# Tuning a nanobody against heat shock protein 15

The target, heat shock protein 15: MSEQVRLDKWLWAARFFKTRGMAQKAIDGGKVHYNGARTKVSKIVEPGALLALPQGWDRVEVEIIDVSDKRRGASEAQALYRETPASIERRTREAEIRRMDKSMQPPKGRPDRRARRDIQNFQRHQHDDS

The starting binder, a nanobody: QVQLVESGGGLVQAGGSLRLSCTASGRTSLISIIAWFRQAPGKERDRVSAITWSGGIPWYHDSVKGRFTISRDNAKNTVYLQMNSLKPEDTAVYYCAALLFGDMDDESNFDYWGQGTQVTVSS

Predicted structure:
């Protein structure tokens, strides 16, 4: 039957965080969304669920493919999830915007994150700050 | 861009049932979540149900759990809301909306909305 793995351990096993403690802090801080909503460290992960979380300067969205509580090598960890097409397109567009902004204007004070272009500069920065 | 078209609203007696449909077209592969919202006269708009586009994982507001069922048909790019045991307090305009990315608890993250369909439940 399905393995029961807590979200904090799964995030560590999938190598999104170097330690379980870092995963726990991100979840408790509201930076990790499970199926679109804030969640708890004790959430039991399910195949097919969506996760959104910070990765460096970006927020990424992945679908959980497989459940594991074992932290293995990078290729095994990457097999546990798949980044969604929406996440890939958004990251690519934001990277392009950052490149164009640098080449044409001084930095705008935009922090790293966010899903939308029409957000005012600082109204939503708490969600994107990483 | 994504376009959403709702159907299935109407007038029904308390205890009755309706099925709402939300058909998506355009760049539908970019959809992360489809949600149903409702707004009654003089009330704030509330999210009543949602479903992940890829995995089909449902979410329900407590006020509709056990009575409403959300589902999707990938072949038709359509999300359904089956509403059973309807009550007068379910009377509202129902909207489907698409979230491409972000926190679904923040309504402003839903970039694409249908036109709305009226559901009226008489006593």
């Amino acid at each position: 039957m399905s393995e029961q793995v807590r979200l904090d351990k799964w995030l560590w096993a999938a190598r999104f965080f170097k330690t379980r403690g870092m995963a726990q802090k991100a979840i408790d801080g509201g930076k990790v969304h499970y199926n679109g909503a804030r969640t708890k460290v004790s959430k039991i992960v399910e195949p097919g669920a969506l996760l959104a979380l910070p990765q460096g300067w970006d927020r990424v969205e992945v679908e959980i493919i497989d459940v594991s509580d074992k932290r293995r090598g990078a290729s095994e960890a990457q097999a546990l999830y798949r980044e969604t097409p929406a996440s890939i397109e958004r990251r690519t567009r934001e990277a392009e915007i950052r490149r164009m902004d640098k080449s044409m204007q001084p930095p705008k004070g935009r922090p790293d994150r966010r899903a939308r272009r029409d957000i005012q500069n600082f109204q939503r920065h708490q969600h994107d700050d990483s | 861009q994504v376009q959403l078209v709702e159907s299935g609203g109407g007038l029904v007696q308390a205890g009755g049932s309706l099925r709402l449909s939300c058909t998506a077209s355009g760049r539908t592969s970019l959809i992360s979540i489809i949600a149903w919202f409702r707004q009654a006269p003089g009330k704030e708009r509330d999210r009543v149900s949602a479903i992940t586009w890829s995995g089909g994982i449902p979410w329900y507001h407590d006020s509709v759990k056990g009575r409403f069922t959300i589902s999707r048909d990938n072949a038709k790019n359509t999300v359904y809301l089956q509403m059973n045991s309807l009550k007068p307090e379910d009377t509202a305009v129902y909207y489907c909306a698409a979230l491409l990315f972000g926190d679904m608890d923040d309504e402003s993250n839903f970039d694409y909305w249908g036109q709305g369909t009226q559901v009226t439940v008489s006593s």

Residues are numbered sequentially along each chain, not by an antibody scheme.

The site combined target strands bearing Leu50, Glu61 and Glu63, a loop around Gly36, and a helix bearing Glu89 and Arg90. The binder met it with all three recognition loops, CDR1, CDR2 and CDR3. The structures and outcomes described here are computational predictions, and none was tested experimentally.

## Step 1: F101I + N109D

In terms of predicted binding, F101I + N109D was a step backward from the starting design. In CDR3, binder Phe101 had rested against target Arg59, Val60, Glu61 and Arg90, spanning strand and helix, while Asn109 had no consistent partner. The variant could not be placed reliably. Isoleucine may have been a poor substitute for a flat ring lying against long side chains, but the two mutations were not separated.

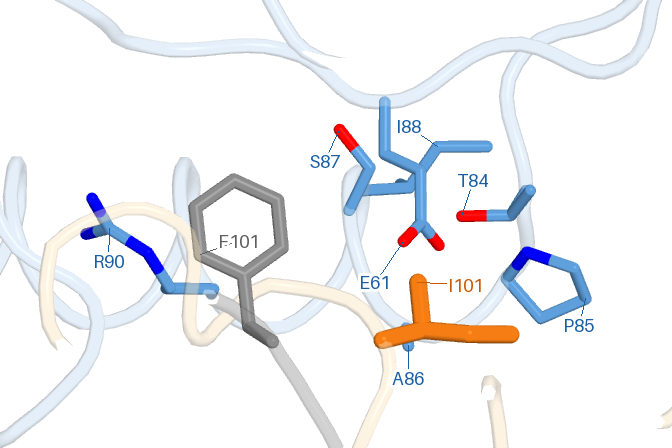
F101I is overlaid on the earlier pose, with the old side chain gray, the new one orange and target residues, including Glu61 and Arg90, blue. The close-ups each come from a single predicted structure, whose polar contacts are dashed; the text goes by what most predictions agree on, which may be fewer bonds.

## Step 2: R27H + L100M

With R27H + L100M, the modelled association deteriorated sharply. Binder Arg27 in CDR1 had formed a salt bridge with target Glu89, whereas Leu100 in CDR3 had only grazed target Ala86. No dependable arrangement emerged afterward. Histidine is shorter than arginine and mostly uncharged, so losing the salt bridge is a plausible cause, although the methionine may have contributed.

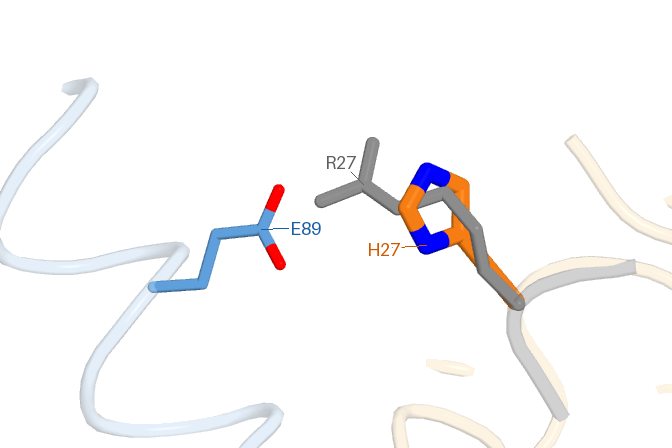
R27H is overlaid on the earlier pose beside target Glu89.

## Step 3: S29R + F101Y

Binding after S29R + F101Y was predicted to be much weaker. Binder Ser29 in CDR1 had brushed target Pro85, and arginine added bulk and charge there. Tyrosine kept the ring at binder position 101 but added a hydroxyl, which needs room and a hydrogen-bond partner. Either could have disturbed the fit along the helix, but the variant's placement was too uncertain to tell.

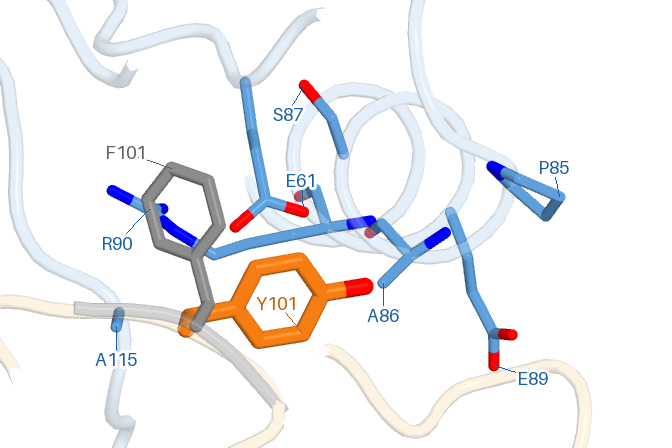
F101Y is overlaid on the earlier pose near target Glu61, Ser87 and Arg90.

## Step 4: I57T

The I57T variant was predicted to bind the target far worse. Binder Ile57 in CDR2 had lain against target Gly48, and with threonine the binder had no well-defined position. Glycine leaves its backbone accessible to a neighbouring side chain, and the smaller, more polar threonine probably covered that surface less well.

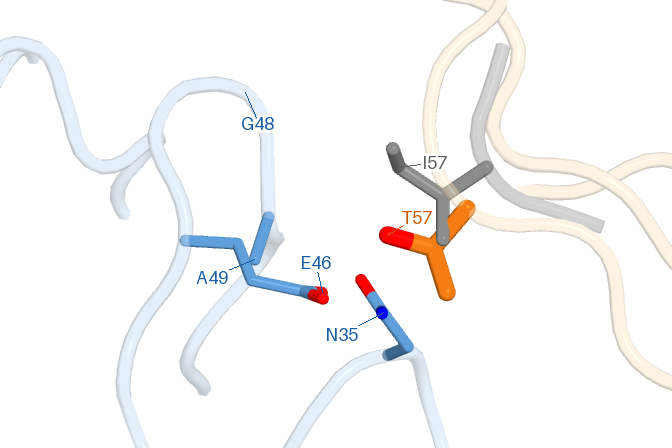
I57T is overlaid on the earlier pose near target Glu46, Gly48 and Ala49.

## Step 5: L100F + M104I

In terms of computed binding, L100F + M104I was an improvement over the starting design. In CDR3, binder Ile104 kept methionine's contact and backbone-to-backbone hydrogen bond with target Gly36, and also reached Ala37. Binder Phe100 lightly touched target Glu61 as well as Ala86.

A backbone hydrogen bond can survive a side-chain swap, and the branched, less flexible isoleucine may have fitted this loop more snugly. Neither mutation could be credited alone, and both were carried forward in the best design so far.

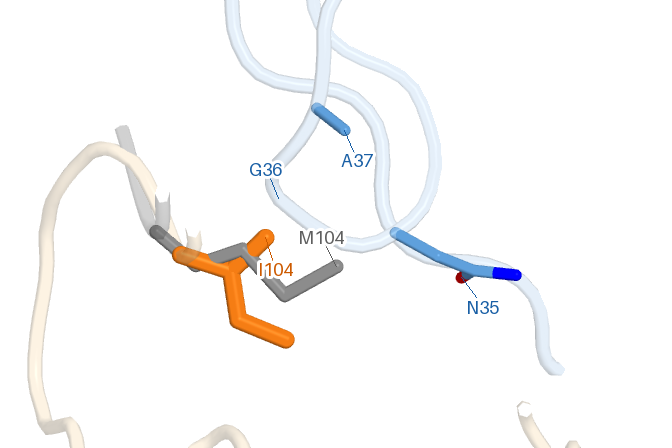
M104I is shown beside target Asn35, Gly36 and Ala37.

## Step 6: S32T + N109G

With S32T + N109G, the predicted association fell far below that of the best design so far. Binder Ser32 in CDR1 had hydrogen-bonded to target Glu61, while Asn109 had made no lasting contact. The variant gave no trustworthy complex. Threonine adds a methyl beside the hydroxyl, and glycine can loosen a loop even without facing the target, but this step could not distinguish their effects.

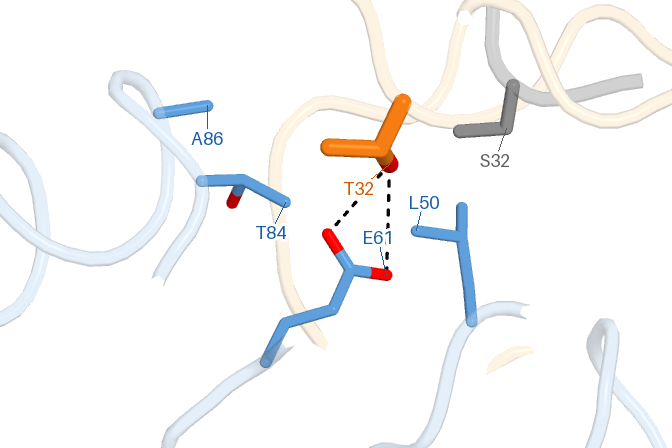
S32T is shown among target Leu50, Glu61, Thr84 and Ala86.

## Step 7: T52N + F101L

Modelled binding after T52N + F101L was much weaker. Binder Thr52 in CDR2 had sat against target Asn35 and Leu50, and binder Phe101 against target Arg59, Glu61, Ser87 and Arg90. The new contacts could not be established. Asparagine lacks threonine's methyl, a natural partner for Leu50, and leucine lacks phenylalanine's broad face, so packing may have suffered at either position.

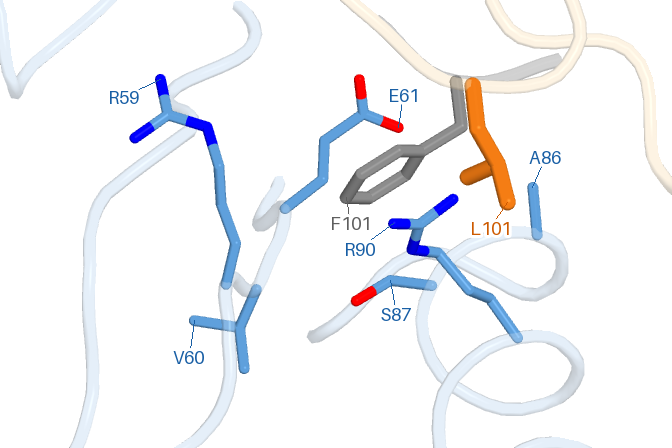
F101L is overlaid on the earlier pose near target Arg59, Glu61, Ser87 and Arg90.

## Step 8: G55S

The G55S variant bound far worse in the prediction. Binder Gly55 in CDR2 had only skimmed target Gly48 and Glu63, yet serine left the docking unresolved. Such light contacts did not explain the loss. Perhaps the loop needed a backbone shape that favors glycine, or had no room for a side chain.

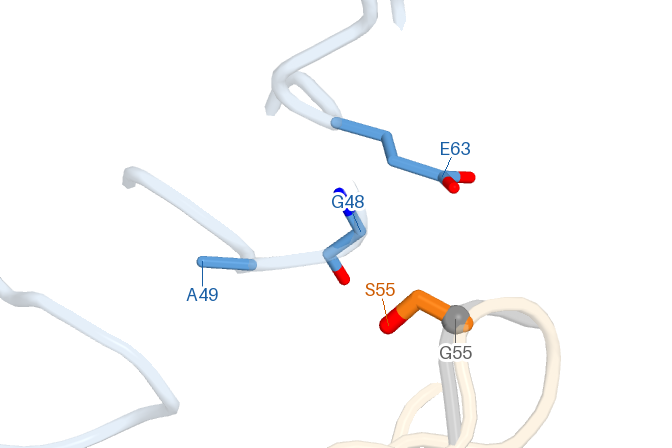
G55S is overlaid on the earlier pose beside target Gly48, Ala49 and Glu63.

## Step 9: I57K

In terms of expected binding, I57K was a large step backward from the best design so far. Binder Ile57 had leaned on target Glu46 and Gly48. Lysine might seem a good partner for the glutamate, but no convincing complex formed. Together with I57T, this suggested that the position depended on nonpolar packing, which a possible charge pair could not replace.

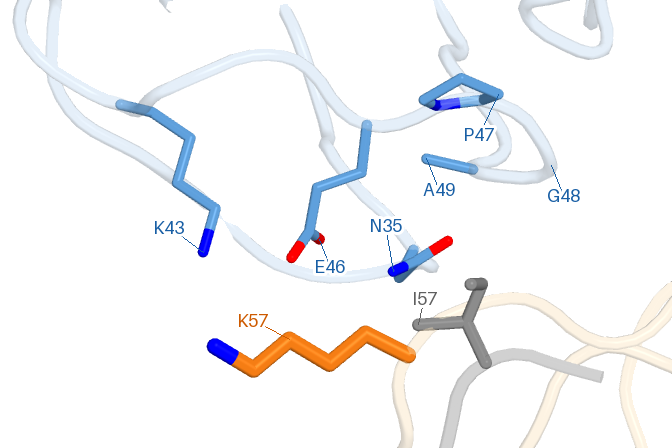
I57K is shown near target Lys43, Glu46, Pro47 and Gly48.

## Step 10: G102E

With G102E, the computed association deteriorated greatly. Binder Gly102 in CDR3 had made only glancing contact with target Gly36, and the variant's position was uncertain. Although the site offered positively charged arginines, a glutamate here may have crowded the interface or distorted the loop that presented the neighbouring Phe101.

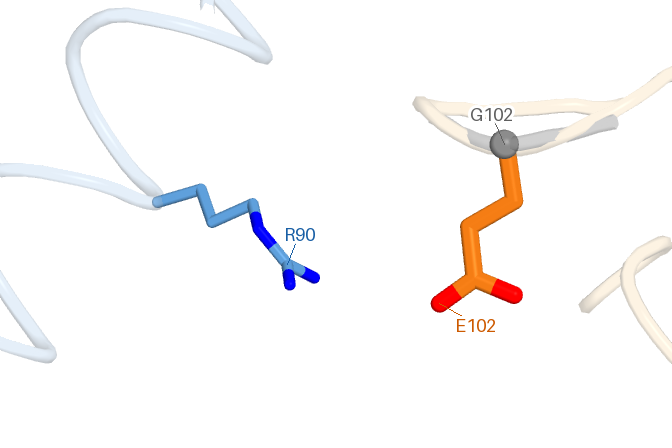
G102E is overlaid on the earlier pose with target Arg90.

## Step 11: S29N + S32T

Binding after S29N + S32T was predicted to be stronger, and both mutations were kept. Binder Asn29 brushed target Pro85, as serine had. Binder Thr32 gave up the hydrogen bond to target Glu61 and settled against Thr84, while nearby binder Leu30 gained contact with target Ala86.

CDR1 seemed to have traded a polar bond for closer packing at the start of the helix. Because S32T also appeared in step 6, it was not harmful in every setting: either N109G drove that loss, or Thr32 needed Asn29 alongside it.

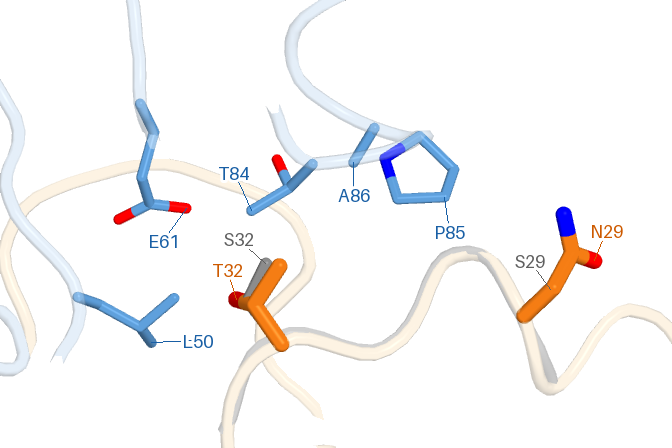
S29N and S32T are shown with target Leu50, Glu61, Thr84, Pro85 and Ala86.

## Step 12: S54N

The S54N variant was predicted to bind the target better, and it became the best design so far. Binder Ser54 in CDR2 had hydrogen-bonded to target Glu63, whereas asparagine made only faint contact with it. The contacts did not explain the gain. In general, an exposed hydrogen bond can be worth little because water competes for both partners.

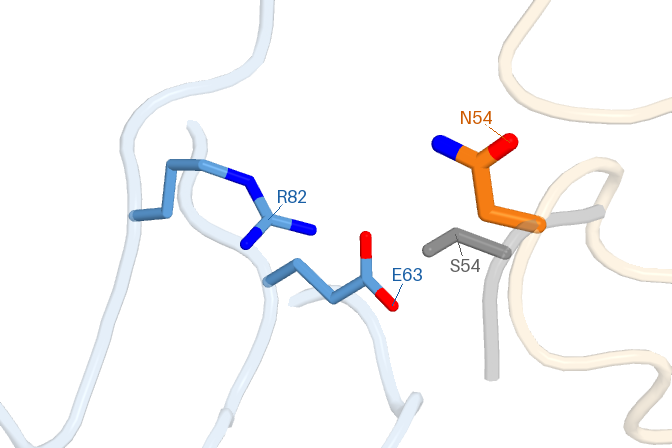
S54N is shown with target Glu63 and Arg82.

## Step 13: F100Y

In terms of modelled binding, F100Y was a major setback from the best design so far. Binder Tyr100 grazed target Glu61 and Ala86 just as phenylalanine had, but the binder shifted and its Thr32 lost contact with target Thr84. Accommodating the added hydroxyl probably forced that movement, showing how a lightly contacting CDR3 residue could affect packing in CDR1.

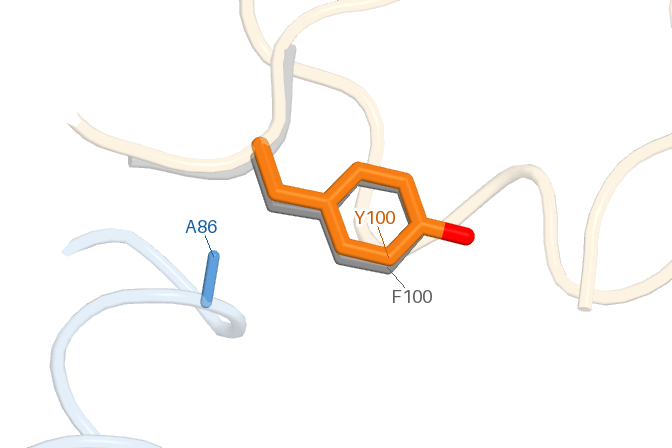
F100Y is shown beside target Ala86.

## Step 14: I57V + S108E

With I57V + S108E, the predicted association worsened markedly. Binder Ile57 had covered target Glu46, Gly48 and Ala49, while Ser108 in CDR3 had no regular partner. The variant found no clear seat on the target. Valine is one carbon smaller, so reduced coverage would fit the other results at position 57, though the new charge at 108 could also have been responsible.

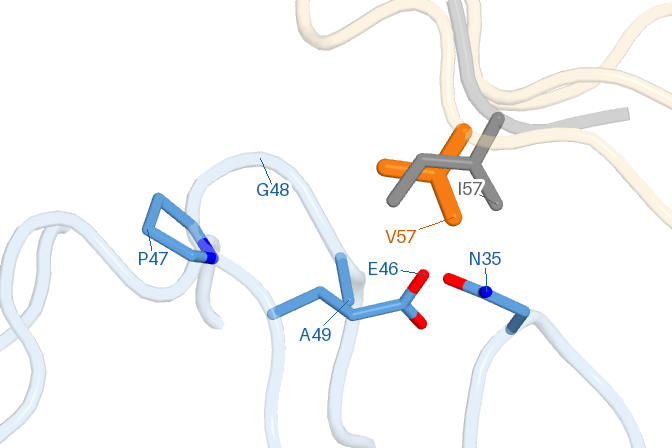
I57V is shown near target Glu46, Gly48 and Ala49.

## Step 15: D103R + D105Y

Computed binding after D103R + D105Y was far weaker. In CDR3, binder Asp103 had rested against target His33, and binder Asp105 had just reached target Gly36 and Ala37. Neither replacement could be located with confidence. Exchanging two small acidic residues for bulky ones, one of them positive, may have crowded the target loop or upset the charge balance with the site's arginines.

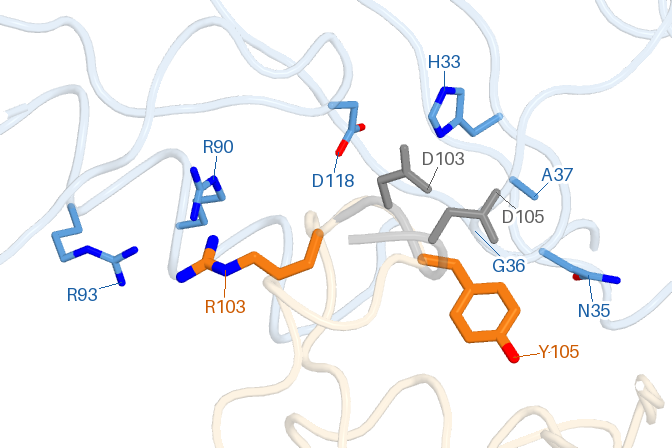
D103R and D105Y are overlaid on the earlier pose near target His33, Gly36, Ala37, Arg90 and Arg93.

## The final design

The best design overall came from step 12 and carried S29N + S32T + S54N + L100F + M104I. It was predicted to bind far better than the start, with a confidently modelled interface.

Its sequence: QVQLVESGGGLVQAGGSLRLSCTASGRTNLITIIAWFRQAPGKERDRVSAITWNGGIPWYHDSVKGRFTISRDNAKNTVYLQMNSLKPEDTAVYYCAALFFGDIDDESNFDYWGQGTQVTVSS

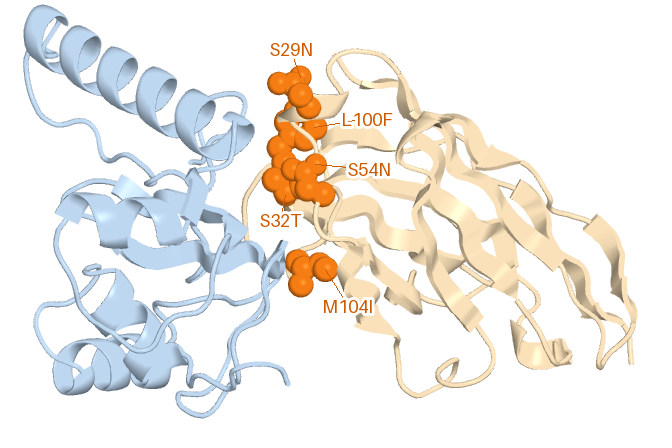
The final complex is shown with the target pale blue, the binder pale orange and the side chains that differ from the start as orange spheres.

## What this target wants from a binder

Along the target helix, the predictions favored a long positive side chain, binder Arg27, opposite Glu89, and a nonpolar Leu30 against target Pro85, Ala86 and Glu89. On the strands, they favored the binder's branched Thr32, Ile33 and Thr52 around target Leu50, and a full-sized isoleucine at binder position 57 over target Glu46, Gly48 and Ala49. Asparagine was preferred to serine at binder position 54.

In CDR3, the favored design used aromatic Phe101 to span strand and helix, with a hydroxyl-free Phe100 beside it. Its small, acidic Asp103 met target His33, and Ile104 combined nonpolar packing with a backbone hydrogen bond to target Gly36.

The predictions argued most directly against threonine or lysine at binder position 57, tyrosine at 100, and giving side chains to Gly55 or Gly102. They also favored leaving binder Arg27, Thr52, Phe101, Asp103, Asp105, Ser108 and Asn109 alone, although that evidence came only from paired mutations.